Designing a nanobody against a bacterial protein-tyrosine-phosphatase

The starting design is a nanobody (VHH) that meets its target, a protein-tyrosine-phosphatase from Pseudomonadota, through its CDR loops and part of its framework. All structures and outcomes here are computed, not measured.

Target: MRVLFVCLGNICRSPTAEAVLRQRLQQAGLAERIEVDSAGTGDWHVGKAPDPRTQEAASRRGYDLSGLRGRQVSADDFSRFDLVLAMDGANLRDLQRMRPAQARGELDLYLRRYDLAVDEVPDPYYGGTEGFEQVLDLLEQASDALLIELKGRL

Starting design: QVQLVESGGGLVQAGGSLRLSCAASGRTSSVVEYGWFRQAPGKEREFVAAIRVSGGRTYYADSVKGRFTISRDNAKNTVYLQMNSLKPEDTAVYYCAALAFVLDSSGNDPLKSYWGQGTQVTVSS

Modelled complex:
């Protein structure tokens, strides 16, 4: 079972989603059965570490993002991963265009799949510092619901 | 492929204003986002502002929010950066950028960046 989180730059939202889910998998004893990764639709930040503001906010909650590096989504990702989860509607629309017709993986909008109160994870990269805490709150809520689904699919 | 040509850079006194222009040509219909980046000597290139083609939503780095405005003229395929209340720390080469889908023979459409050659902005104290 393989899960891929995708946002535009892969330096704020999607690496945070990866770290949040990885911690839950480790705590549930599932880290060797379920693989998690993240990627970006664009290439502006390939090879870069996560945004320092994202790292600081995440680290206050015990998540270490410092080893993560941005990468771009490839066509292969849509079959290598069983579940590809977009952070917002623009990400989803871009991924739908990138997705090969014969791809095996499921593609969906993360927060909507789990019926959170908002459908989209806001992009804090272009905004102020409060956005990084809001992103963490949303991703923690969605990750708890996703873990329940993943346990049911094992 | 997308070509981007910047203009409007120059020397300006602190507190002054400049307007940068970026003329886009080529496969501009495949562009999803335009942006401005800047690079000061000895520093990494940094984000300044972006505008989504669909919906026109704009985004700014904290260091320029309230002073800089990105805008776009669809009819002219031109992106602007209005820079007000300029400071010496705004001195840099400013690059126009575009994220655009690239049609390739593999059947997928990756998003790739295209960059102009840059325009120098110098703010004197």
């Amino acid at each position: 079972m393989r899960v891929l989180f995708v946002c535009l730059g892969n330096i704020c939202r999607s690496p945070t989603a990866e770290a949040v889910l990885r911690q839950r998998l480790q705590q549930a004893g599932l880290a060797e059965r379920i693989e998690v990764d993240s990627a970006g639709t664009g290439d502006w930040h390939v090879g870069k570490a996560p945004d320092p503001r994202t790292q600081e906010a995440a680290s206050r909650r015990g998540y270490d993002l410092s080893g993560l590096r941005g990468r771009q989504v490839s066509a292969d990702d849509f079959s290598r991963f069983d579940l590809v989860l977009a952070m917002d509607g623009a990400n989803l629309r871009d991924l739908q265009r990138m997705r090969p017709a014969q791809a095996r993986g499921e593609l969906d909008l993360y927060l909507r799949r789990y019926d959170l109160a908002v459908d989209e994870v806001p992009d804090p990269y272009y905004g102020g510092t409060e956005g990084f805490e809001q992103v963490l709150d949303l991703l923690e809520q969605a990750s708890d619901a996703l873990l329940i689904e993943l346990k049911g699919r094992l | 492929q997308v070509q981007l040509v910047e203009s409007g850079g120059g020397l300006v006194q602190a507190g002054g204003s400049l307007r940068l222009s970026c003329a886009a040509s080529g496969r501009t219909s495949s562009v999803v986002e335009y942006g401005w980046f800047r690079q000061a000597p000895g520093k990494e290139r940094e984000f300044v502002a972006a505008i989504r083609v669909s919906g026109g939503r704009t985004y700014y780095a904290d260091s320029v929010k309230g002073r800089f405005t990105i805008s776009r003229d669809n009819a002219k395929n031109t992106v602007y950066l209005q820079m007000n209340s300029l400071k010496p720390e705004d001195t840099a080469v400013y690059y126009c950028a575009a994220l655009a889908f690239v049609l390739d023979s593999s059947g997928n459409d990756p998003l790739k960046s295209y960059w102009g050659q840059g325009t120098q902005v110098t703010v004197s104290s």

Numbering runs sequentially along each chain, not by an antibody scheme. Binder E33, F37, A97 and L99 surround target W44, while binder F47 and Y59 lie against target Y126. CDR3 also reaches target D43, Q72, D94 and R97. Every edit is made to the binder, and each variant is compared with the parent, the best design so far.

1. What do G35D in CDR1 and Y59D in CDR2 do together? The predicted effect is strongly negative. In the parent, G35 grazes target W44 and Y59 rests against target Y126; the variant cannot be placed reliably. Charge beside these aromatic rings may be costly, but either edit could be responsible.

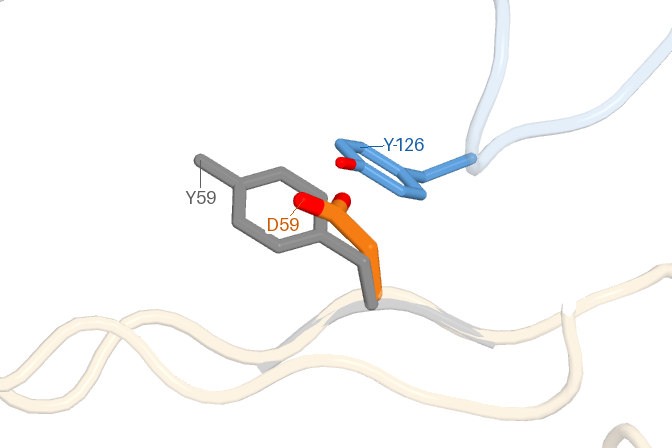
Y59D near target Y126, overlaid on the parent's pose, with the old side chain gray, the new one orange and target residues blue. In every panel, a dashed line is a polar contact in that particular model; the text counts only contacts that most of the models share.

2. How does E33A in CDR1 fare alongside D109L in CDR3? The pair is predicted to improve binding and becomes the parent. Position 33 loses its hydrogen bond to target Y126 and most of its contact with W44, while 109 trades a salt bridge to target R97 for packing against it. Binder F47, A50 and R52 gain contacts with target H45, W44 and A90 respectively; F47 and Y59 leave target Y126, and L111 leaves target D94. The interface may be settling differently, though neither edit can be credited alone.

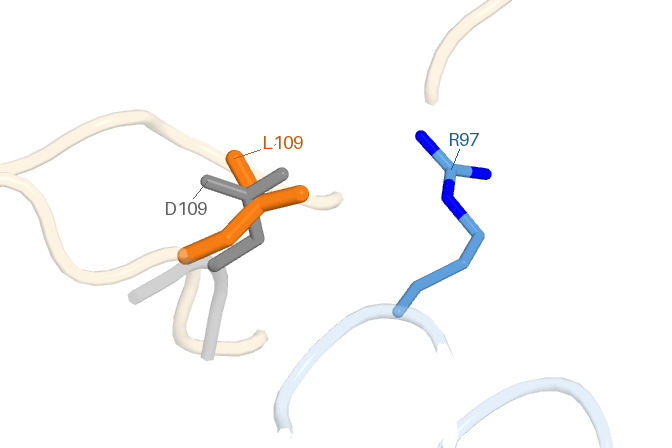
D109L beside target R97.

3. What follows from L99F and S113K, both in CDR3? This variant comes out far behind in the prediction. L99 had nestled against target G42 and W44, and S113 had hydrogen-bonded to target D43. No dependable pose remains, perhaps because one or both larger side chains crowd this loop.

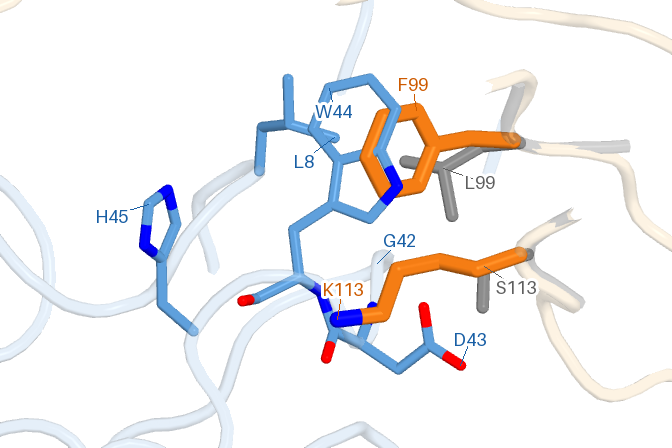
L99F and S113K overlaid on the parent's pose, near target G42, D43 and W44.

4. Does R57G in CDR2 matter? The prediction is essentially unchanged, and the parent stays. Neither arginine nor glycine holds a steady target contact, suggesting that this side chain contributes little here.

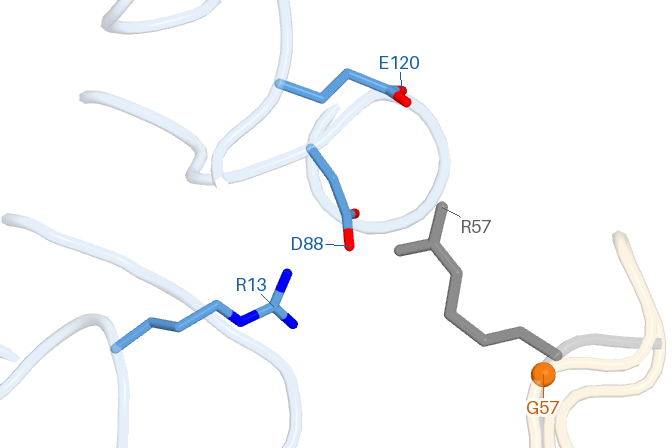
R57G with target R13, D88 and E120.

5. What about S113R alone, in CDR3? It is predicted to impair binding severely. Serine's hydrogen bond to target D43 gives way to a complex with no trustworthy pose. Arginine could in principle pair with aspartate, but this result and the lysine variant suggest that small size matters more than complementary charge.

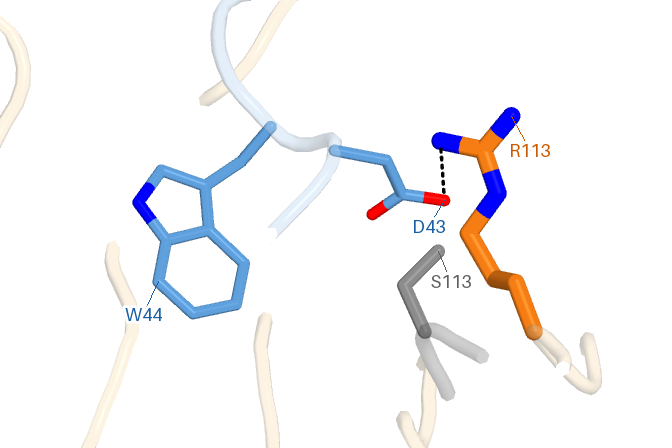
S113R near target D43 and W44.

6. How does L99F do when paired with Y59F in CDR2? The predicted effect is again strongly negative. The parent's Y59 lies against target D123 and its L99 against target G42 and W44, whereas the variant's position is uncertain. Both variants carrying L99F fare badly, which casts suspicion on the bulkier ring, but it is never tested alone.

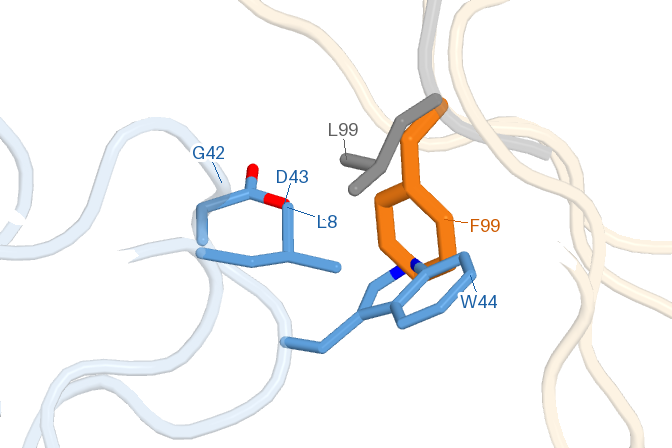
L99F overlaid on the parent's pose, near target G42, D43 and W44.

7. What happens with A97W at the base of CDR3? It comes out behind in the prediction. Tryptophan touches target W44 as alanine did, but binder A50 loses W44 and F47 loses target H45. Binder Y59 shifts from target D123 to Y126, and L111 regains target D94. The large ring seems to undo part of the arrangement reached in variant 2.

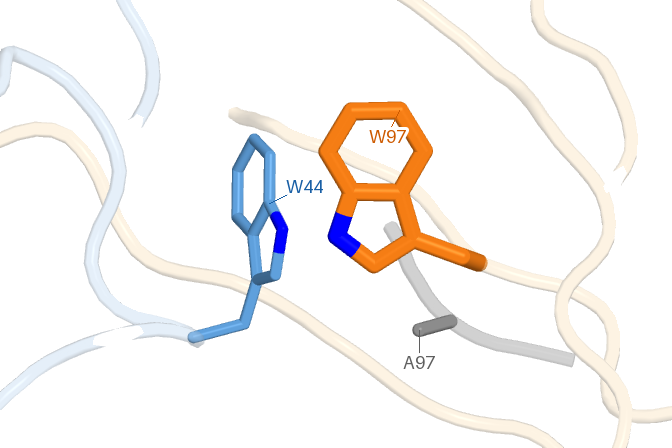
A97W beside target W44.

8. Does D104T in CDR3 change the picture? The predicted effect is neutral, and the edit is not kept. Neither residue engages the target consistently, so the charge here appears unimportant.

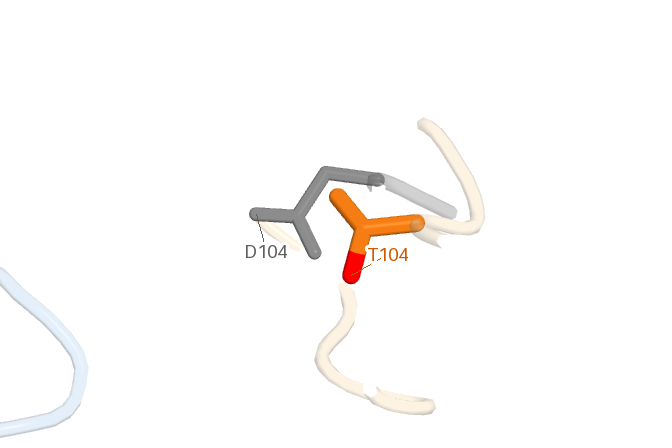
D104T, with no target residue close enough to draw.

9. What is the effect of F101V in CDR3? The variant falls far behind in the prediction. Phenylalanine spans target D94, R97 and M98, while valine reaches only R97, and binder L111 also loses M98. A broad ring probably covers this helical surface in a way a short branch cannot.

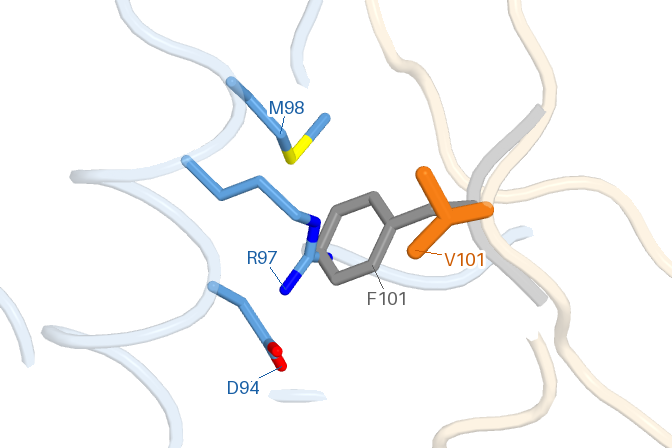
F101V against target D94, R97 and M98.

10. How do R52K and R57Y, both in CDR2, fare? Together they are predicted to impair binding. R52 had touched target A90 and formed a salt bridge with D94; K52 instead pairs with target D88 and sits near the like charge of target R13. Position 57, previously without a steady contact, now meets target Y126. Repulsion and the lost D94 bridge may outweigh the gains, though the edits are not separated.

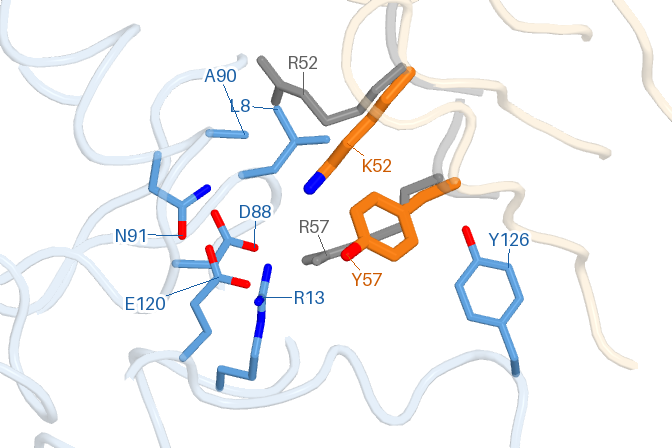
R52K and R57Y amid target residues including R13, D88, A90 and Y126.

11. What does P110V in CDR3 bring? Its predicted effect is positive, and it joins the parent. Proline only brushed target M98, and valine has no steady contact, but neighboring L111 gains target G42. The benefit may be indirect, with the loop freed from proline's backbone constraint.

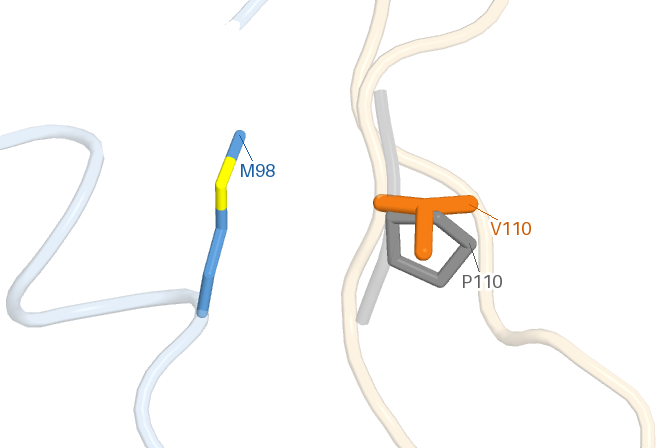
P110V near target M98.

12. Where does T58E in CDR2 leave the design? It comes out level in the prediction and is not carried forward. Threonine had no lasting contact, while glutamate's backbone hydrogen-bonds to target Y126. An added bond evidently need not bring a predicted gain.

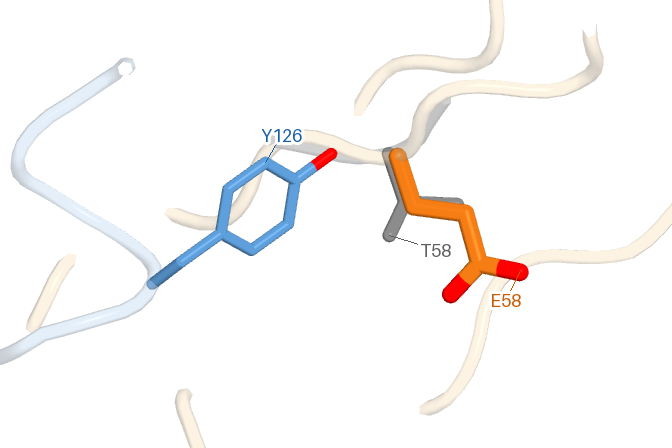
T58E near target Y126.

13. What comes of A98V and F101K, both in CDR3? They are predicted to impair binding greatly. Position 98 skims target W44 either way, but 101 loses its packing against target D94, R97 and M98 and puts a positive charge near R97. Binder L111 moves from target G42 to D94. Given F101V, the missing ring is the likelier cause, although A98V may contribute.

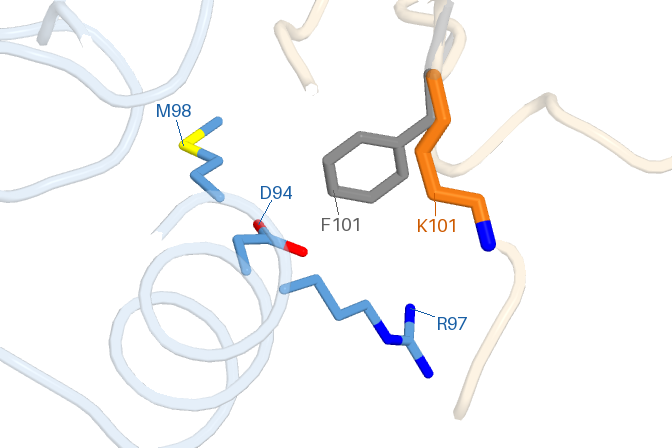
F101K near target D94, R97 and M98.

14. How do L109N and L111I in CDR3 compare with the parent? They come out ahead in the prediction, and both are kept. N109 stays against target R97 and adds a hydrogen bond to its backbone. I111 retains target T41, M98 and the backbone hydrogen bond to Q72, while exchanging G42 for D94. The polar amide, the different branching or both may fit better.

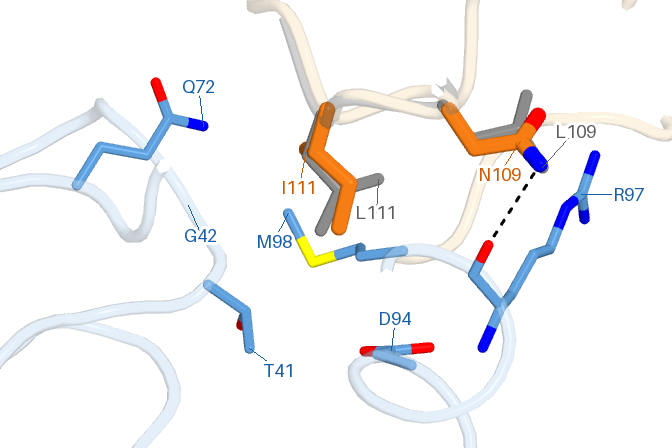
L111I and L109N with target T41, G42, Q72, D94, R97 and M98.

15. What results from Y34G in CDR1 with I111R in CDR3? The predicted effect is sharply negative. Y34 had only lightly touched target W44, while I111 sat among target T41, Q72, D94 and M98; now no credible pose emerges. Arginine may not fit that niche, or glycine may loosen the binder's fold.

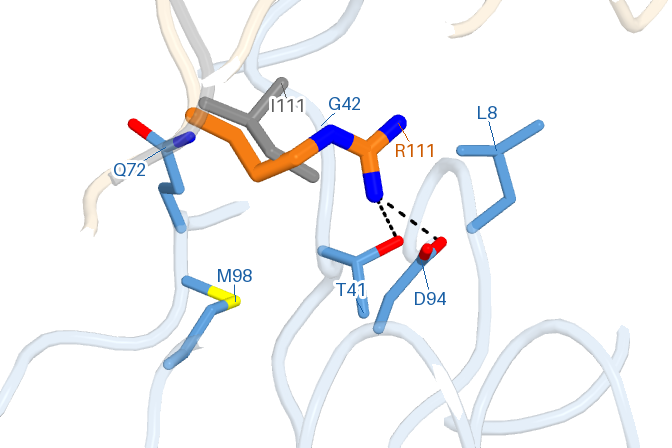
I111R near target T41, Q72, D94 and M98.

The best design overall is variant 14, which carries E33A, D109N, P110V and L111I relative to the start. It comes out far ahead of the starting design in the prediction, with a confidently modelled interface.

Final design: QVQLVESGGGLVQAGGSLRLSCAASGRTSSVVAYGWFRQAPGKEREFVAAIRVSGGRTYYADSVKGRFTISRDNAKNTVYLQMNSLKPEDTAVYYCAALAFVLDSSGNNVIKSYWGQGTQVTVSS

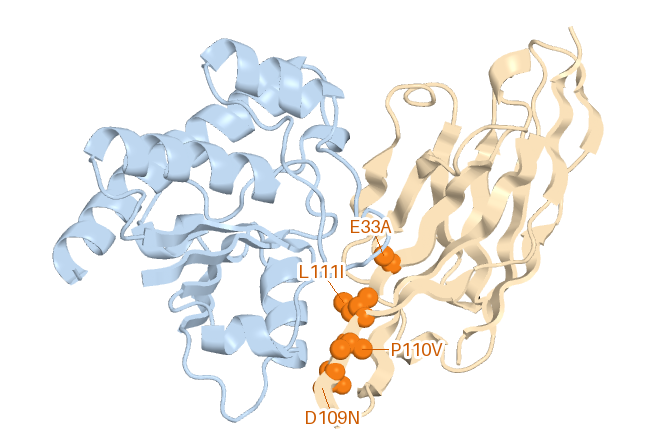
The final complex, with the target pale blue, the binder pale orange and side chains that differ from the start as orange spheres.

For this target, the predictions favor a close-fitting, nonpolar surround for W44, supplied by binder F37, A50, A97, L99 and W115, with F47 against target H45. They favor a large aromatic residue at binder 101 across target D94, R97 and M98, and a small polar serine at 113 for target D43. The best design also has a branched hydrophobic residue at 111, asparagine at 109, valine rather than proline at 110 and alanine at 33. Binder R52, D62 and E44 form salt bridges with target D94, R53 and K48 respectively.

The predictions argue against bulk at binder 97, long basic side chains at 113 and shrinking the side chain at 101. Less certainly, because these edits come only in pairs, they disfavor phenylalanine at 99, acids at 35 or 59, lysine at 52 or 101, and arginine at 111. The single edits at 57, 58 and 104 make little predicted difference.